The binder covers a surface made mostly of loops on a GNAT family acetyltransferase from Micrococcaceae, with neighbouring helix and strand residues completing the site. Aromatic rings and prolines lie there alongside acidic and basic side chains. The binder is an 83-residue minibinder, and each step compares a variant with the incumbent, the best design up to that point. All structures and outcomes here come from computation, and no affinity has been measured.

Target sequence: MLLIRPFTSSDATEALAAHTELDAEDFDFLLGYSARRGFESYLEQLRAHEEGLGLPPGWVRSTLWGAFAEGELVGRTSIRFELNEHLRTVGGNIGYAVRPGQRMRGYATEILRLSLAQLAQRNIDPALVTCRDDNIGSTRTIEANGGVLENIVEASDGPTKRYWVPTTVVPCS

Starting binder sequence: MTLLEYIRRLHRRALRGKPKRKVYAEIMLNLIQFAREEGLEEALKEALELFRKLFPQTSRFRGFPEEAYRELNRFIRRFLREQ

Problem: Binder Gln57, in a loop, rests against target Trp59 and hydrogen-bonds to Ser62 and the Val60 backbone, while its own backbone bonds to target Arg80. What does Q57R do?

Solution: The predicted effect is strongly negative, and the starting design remains the incumbent. The variant cannot be placed reliably on the target, so its contacts are unknown. A long, positive side chain probably fits poorly so near target Arg80.

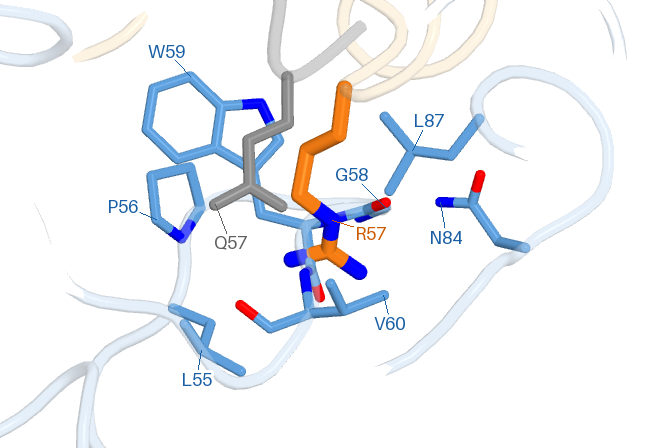
Q57R overlaid on the earlier pose, with the old side chain gray, the new one orange and target residues, including Trp59, Val60 and Leu87, blue. In every panel, a dashed line is a polar contact in that particular model; the text counts only contacts that most of the models share.

Problem: Next along the binder loop, Thr58 only grazes target Leu31, Arg80, His86, Leu87 and Gly91. How does T58R fare?

Solution: It scores far below the incumbent and is dropped. No dependable binding pose emerges. Light contact need not mean spare room: arginine may be too large for this space, and target Arg80 may repel it.

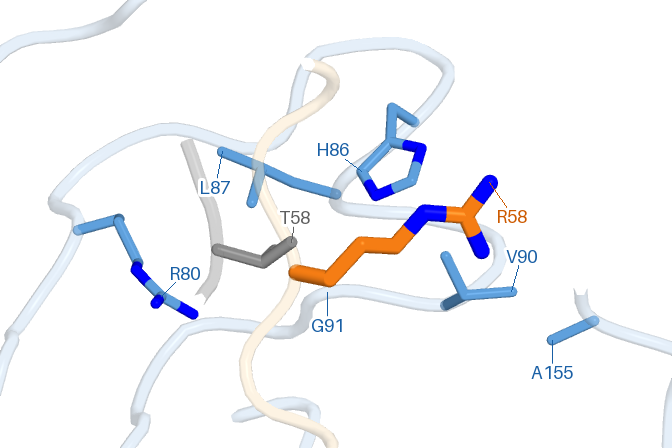
T58R overlaid on the earlier pose, near target Arg80, His86, Leu87 and Gly91.

Problem: Glu26, on the binder's second helix, lies against target Ser34 and hydrogen-bonds to it. What follows from E26F?

Solution: The substitution is predicted to impair binding severely, so Glu26 stays. The variant's position on the target is uncertain. Phenylalanine cannot make the glutamate's hydrogen bond, and its ring may be hard to accommodate against this target loop.

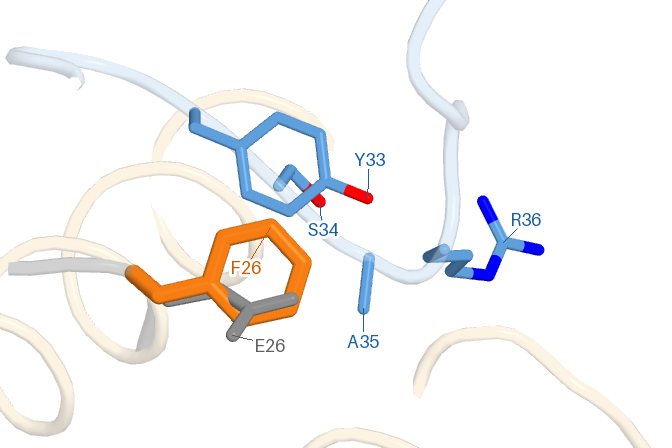
E26F overlaid on the earlier pose, beside target Tyr33, Ser34, Ala35 and Arg36.

Problem: Farther along the second helix, binder Gln33 has no consistent contact with the target. Does Q33E make a difference?

Solution: It is predicted to strengthen binding, and this variant becomes the incumbent. Glu33 forms salt bridges with target Arg36 and Arg37. Glutamate is nearly the same shape as glutamine, so charge complementarity is the likely cause. Elsewhere, binder Arg60 gains contact with target Phe27, while binder Gln57 loses its backbone bond to target Arg80 and binder Ser59 its packing against target Asp28.

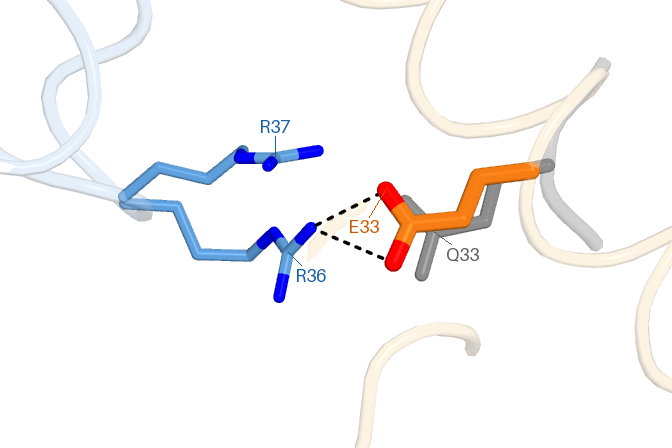
Q33E with target Arg36 and Arg37.

Problem: Phe51, on the binder's third helix, sits against target Pro56, Pro57 and Trp59. What is the effect of F51W?

Solution: The variant scores below the incumbent and is set aside. Trp51 keeps the same partners and adds a hydrogen bond to the backbone of target Pro57, so the contacts do not explain the decline. The larger ring may simply fit less comfortably.

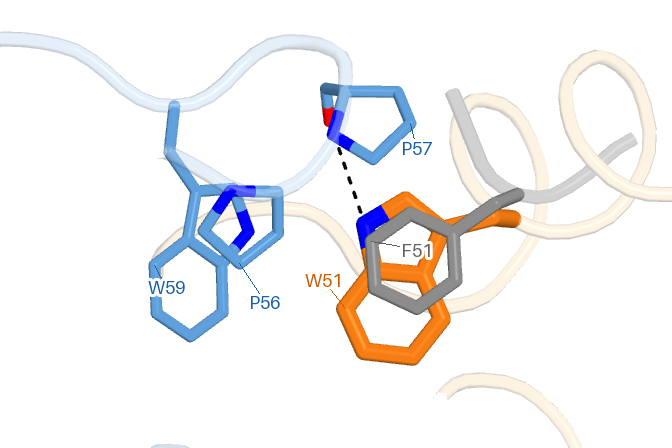
F51W with target Pro56, Pro57 and Trp59.

Problem: The binder's own Arg36, on the second helix, makes no lasting contact with the target. What happens with R36A?

Solution: The predicted effect is neutral, and the incumbent stands. Ala36 also has no regular partner, which suggests that this position contributes little directly. Elsewhere, binder Thr58 settles against target His86, and binder Arg60 loses its salt bridge to target Asp157.

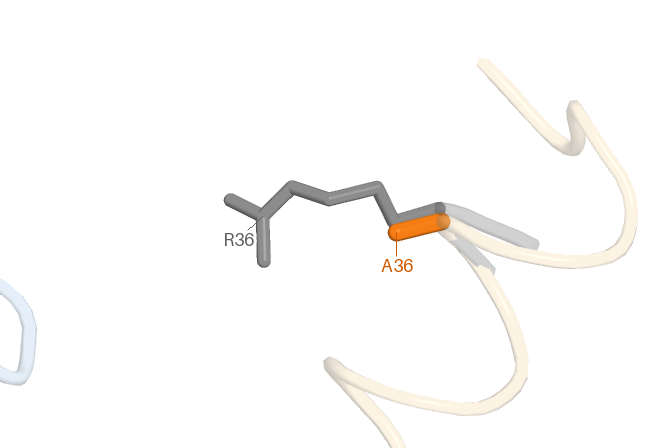
R36A on the binder, with no target residue close enough to be drawn.

Problem: Binder Arg52, on the third helix, leans on target Pro57. How does R52K compare?

Solution: It scores about level with the incumbent and is not adopted. Lys52 touches target Pro57 and Gly58, and binder Asn30 gains a hydrogen bond to target Ser34. One long, flexible, positive side chain apparently stands in for the other.

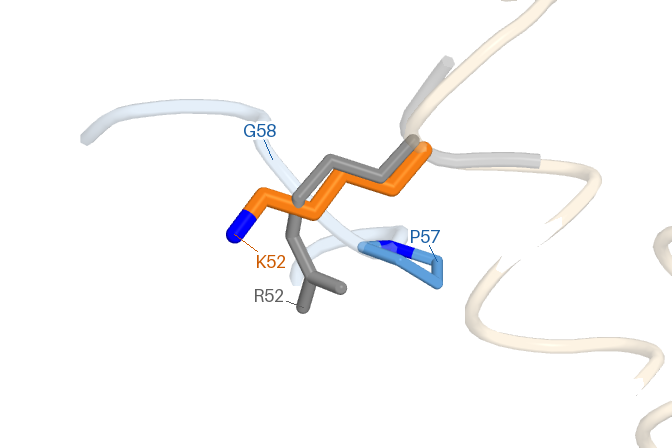
R52K with target Pro57 and Gly58.

Problem: In the incumbent, loop residue Gln57 contacts target Trp59 and hydrogen-bonds to Ser62 and the Val60 backbone. What comes of Q57I?

Solution: The substitution is predicted to be tolerated, without a gain, so Gln57 is retained. Ile57 gives up those hydrogen bonds and nestles against target Trp59, Arg80 and Leu87, while binder Lys20 adds packing with target Asp23. Nonpolar contact seems to compensate for the lost bonds. Arginine's trouble here therefore more likely reflects its length or charge.

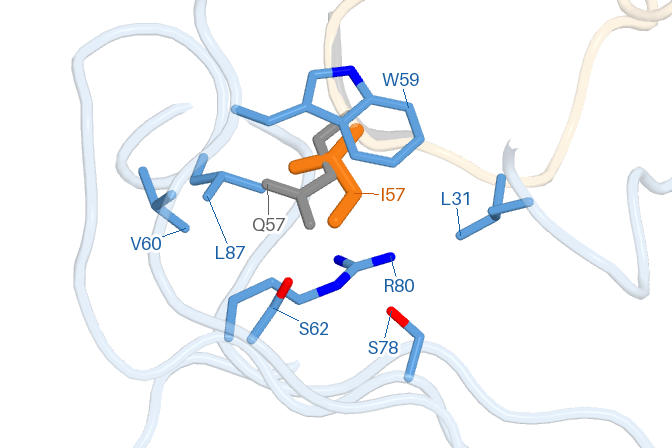
Q57I among target residues including Trp59, Val60, Ser62, Arg80 and Leu87.

Problem: Binder Glu33, on the second helix, pairs with target Arg36 and Arg37. What does E33F do?

Solution: It is predicted to be highly damaging, and Glu33 stays. The modelling finds no trustworthy arrangement of the complex. Phenylalanine cannot form salt bridges, but the starting design docks without them, so a bulky nonpolar ring at this charged spot probably carries a further cost.

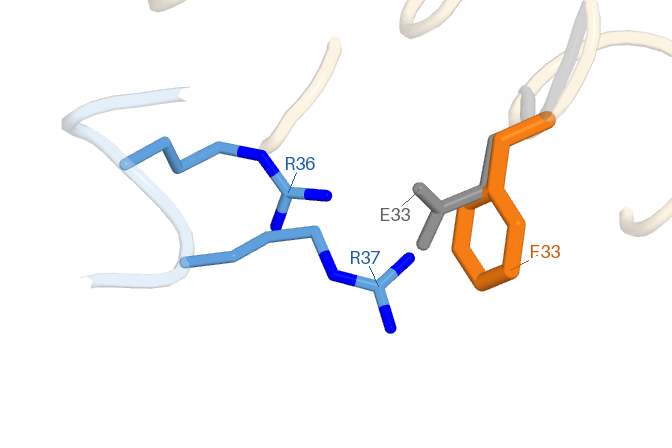
E33F overlaid on the earlier pose, beside target Arg36 and Arg37.

Problem: Thr58, in the binder loop, lightly brushes target Leu31, Arg80 and His86. Where does T58V rank?

Solution: It scores about the same as the incumbent, which keeps its place. Val58 rests on target His86. Binder Gln57 regains its backbone bond to target Arg80, but binder Arg60 loses its salt bridge to target Asp157. Valine resembles threonine in size and branching, so compactness appears to matter more here than the hydroxyl group.

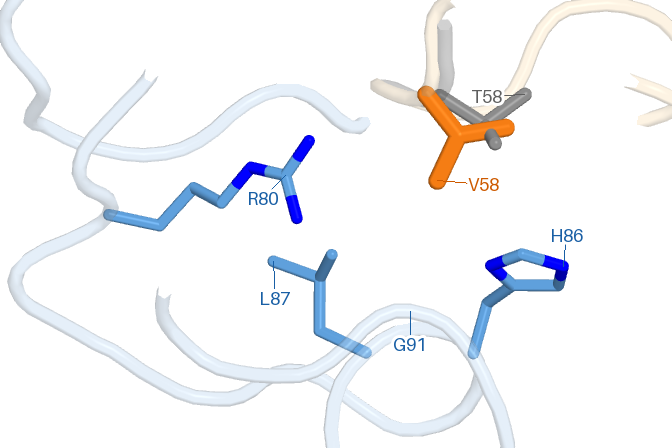
T58V with target Arg80, His86, Leu87 and Gly91.

Problem: This step returns to binder Arg52, which meets target Pro57 from the third helix. How does R52L fare?

Solution: Leucine is predicted to weaken binding and is not kept. It still touches target Pro57, so the contacts offer no clear explanation. Since lysine is tolerated, the position may prefer a long side chain with a positive tip.

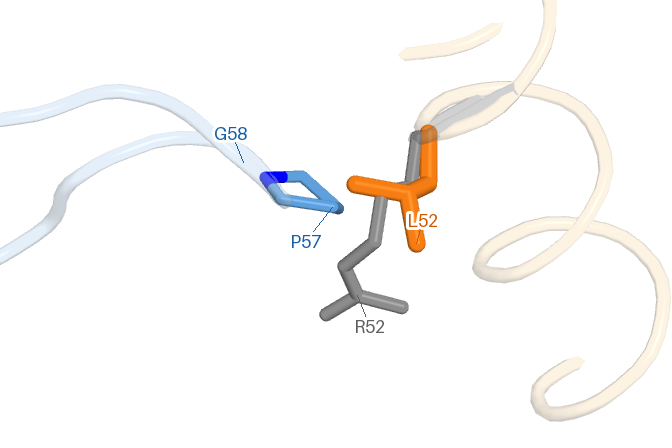
R52L with target Pro57 and Gly58.

Problem: Binder Arg62, in a loop, lies close to the similarly charged target Arg132. What does the charge reversal R62E bring?

Solution: Predicted binding is essentially unchanged, and Arg62 remains. Glu62 only skims target Ser156 and Asp157, forming no salt bridge with Arg132. It may merely trade one like-charged neighbour for another. Elsewhere, binder Lys20 gains packing with target Asp23, and binder Asn30 a hydrogen bond to target Ser34.

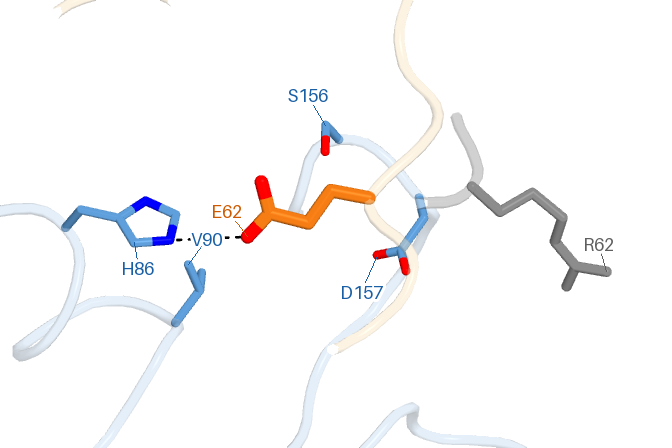
R62E, with the old binder overlaid on the new pose, near target His86, Val90, Ser156 and Asp157.

Problem: Ala25, on the binder's second helix, has no persistent partner on the target. What is the effect of A25M?

Solution: The variant scores above the incumbent and replaces it, carrying Q33E along. Met25 reaches target Leu31 and Trp59, and its flexible nonpolar chain probably fills space that alanine leaves empty. Other contacts appear too: binder Asn30 hydrogen-bonds to target Ser34, the binder Gln57 backbone bonds to target Arg80, and binder Thr58 meets target His86.

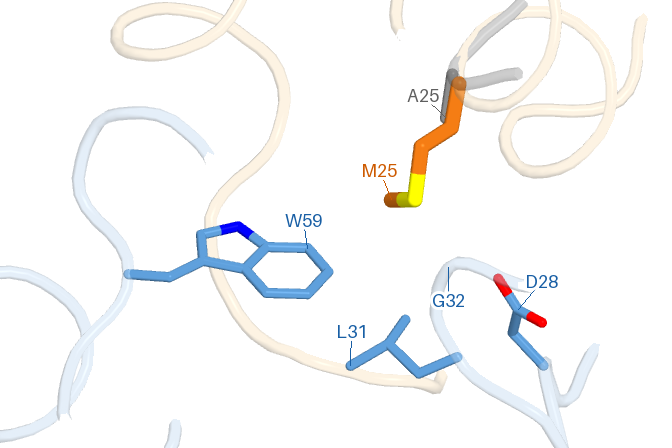
A25M with target Asp28, Leu31, Gly32 and Trp59.

Problem: Binder Arg12, on the first helix, does not steadily engage the target. Does R12E change anything?

Solution: The predicted effect is negligible, and the substitution is not carried forward. Glu12 finds no partner either, so this charge is probably too far from the interface to matter.

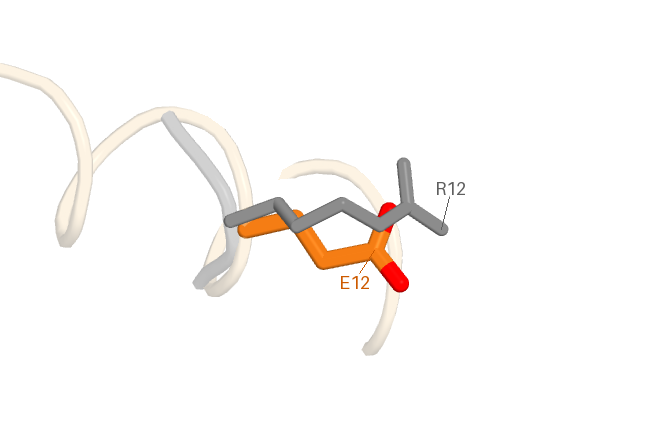
R12E on the binder, with no target residue close enough to be drawn.

Problem: Binder Leu29, on the second helix, lies against target Gly32 and Pro56. How does L29F compare?

Solution: Phenylalanine is predicted to be tolerated but brings no advantage, so Leu29 stays. The ring touches the same residues, suggesting that either nonpolar side chain covers this spot adequately. Next door, binder Asn30 gains packing against target Arg36 and loses its hydrogen bond to target Ser34.

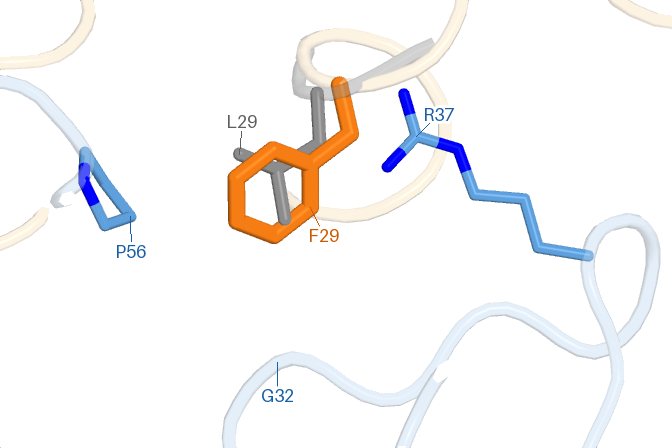
L29F with target Gly32, Arg37 and Pro56.

Problem: Glu33 extends from the binder's second helix to form salt bridges with target Arg36 and Arg37. What happens when E33D shortens it?

Solution: The variant scores on a par with the incumbent, and Glu33 is retained. Asp33 pairs only with target Arg37, and binder Asn30 loses a hydrogen bond to target Arg36. Having a negative charge near these arginines seems more important than its exact reach.

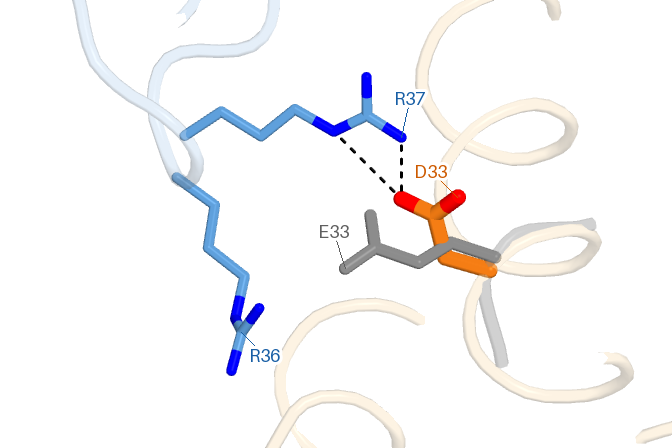
E33D with target Arg36 and Arg37.

Problem: Ser59, in the binder loop, fits against target Phe27 and Asp28. It hydrogen-bonds to target Arg76 and, through both side chain and backbone, to the Asp28 backbone. What follows from S59R?

Solution: It is predicted to weaken binding greatly and is rejected. Arg59 touches target Phe27 and Gly95 but makes none of the serine's hydrogen bonds. The losses spread: binder Met25 parts from target Leu31, binder Asn30 loses its bond to target Ser34, and binder Arg60 leaves target Phe27. A large side chain in this snug polar site probably shifts the binder, and target Arg76 may repel its charge.

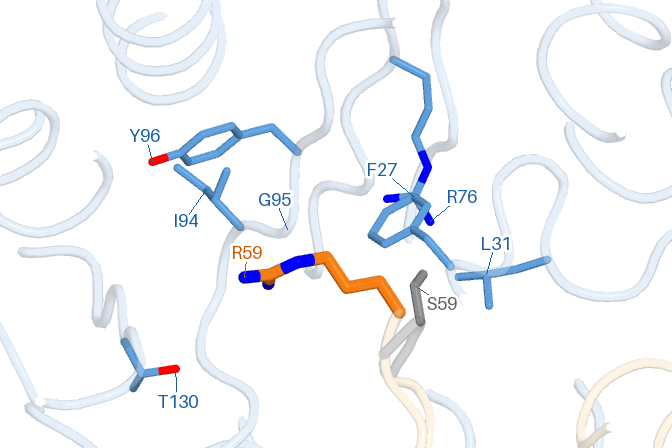
S59R among target residues including Phe27, Leu31, Arg76 and Gly95.

The best design overall carries Q33E and A25M. It scores far above the starting design, and its interface is predicted with confidence.

Final binder sequence: MTLLEYIRRLHRRALRGKPKRKVYMEIMLNLIEFAREEGLEEALKEALELFRKLFPQTSRFRGFPEEAYRELNRFIRRFLREQ

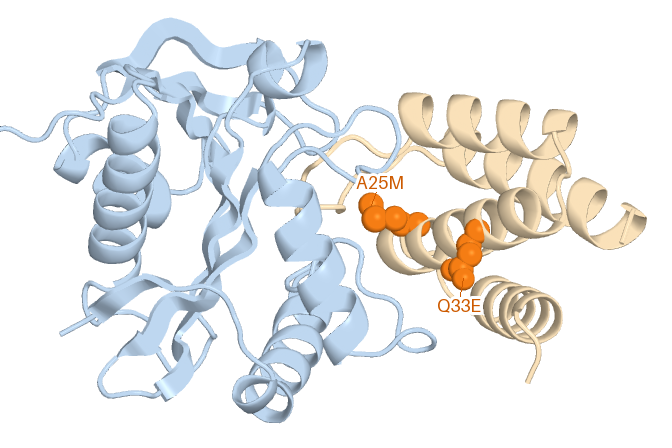
The whole final complex, with the target pale blue, the binder pale orange and the side chains that differ from the start, Met25 and Glu33, as orange spheres.

On the binder's second helix, the predictions favor methionine over alanine at position 25, where it reaches target Leu31 and Trp59, and an acid at 33, either glutamate or aspartate, facing target Arg36 and Arg37. Between them, binder Glu26 and Asn30 hydrogen-bond to the target loop around Ser34, and position 29 accepts leucine or phenylalanine. On the third helix, which meets the target loop around Pro57, they favor phenylalanine over tryptophan at 51, and arginine or lysine over leucine at 52.

In the binder loop that follows, the predictions favor modest side chains: glutamine or isoleucine at 57, threonine or valine at 58, and serine at 59, with its bonds to target Asp28 and Arg76. The modelled interface also includes binder Lys20 and Lys22 paired with target Asp23, and binder Phe61 against target Asp26, Phe27 and Asp28, although no step tests these positions. Substitutions at binder positions 12, 36 and 62 make little predicted difference. What the predictions most strongly disfavor is arginine at binder positions 57, 58 or 59, and phenylalanine in place of the glutamate at 26 or 33.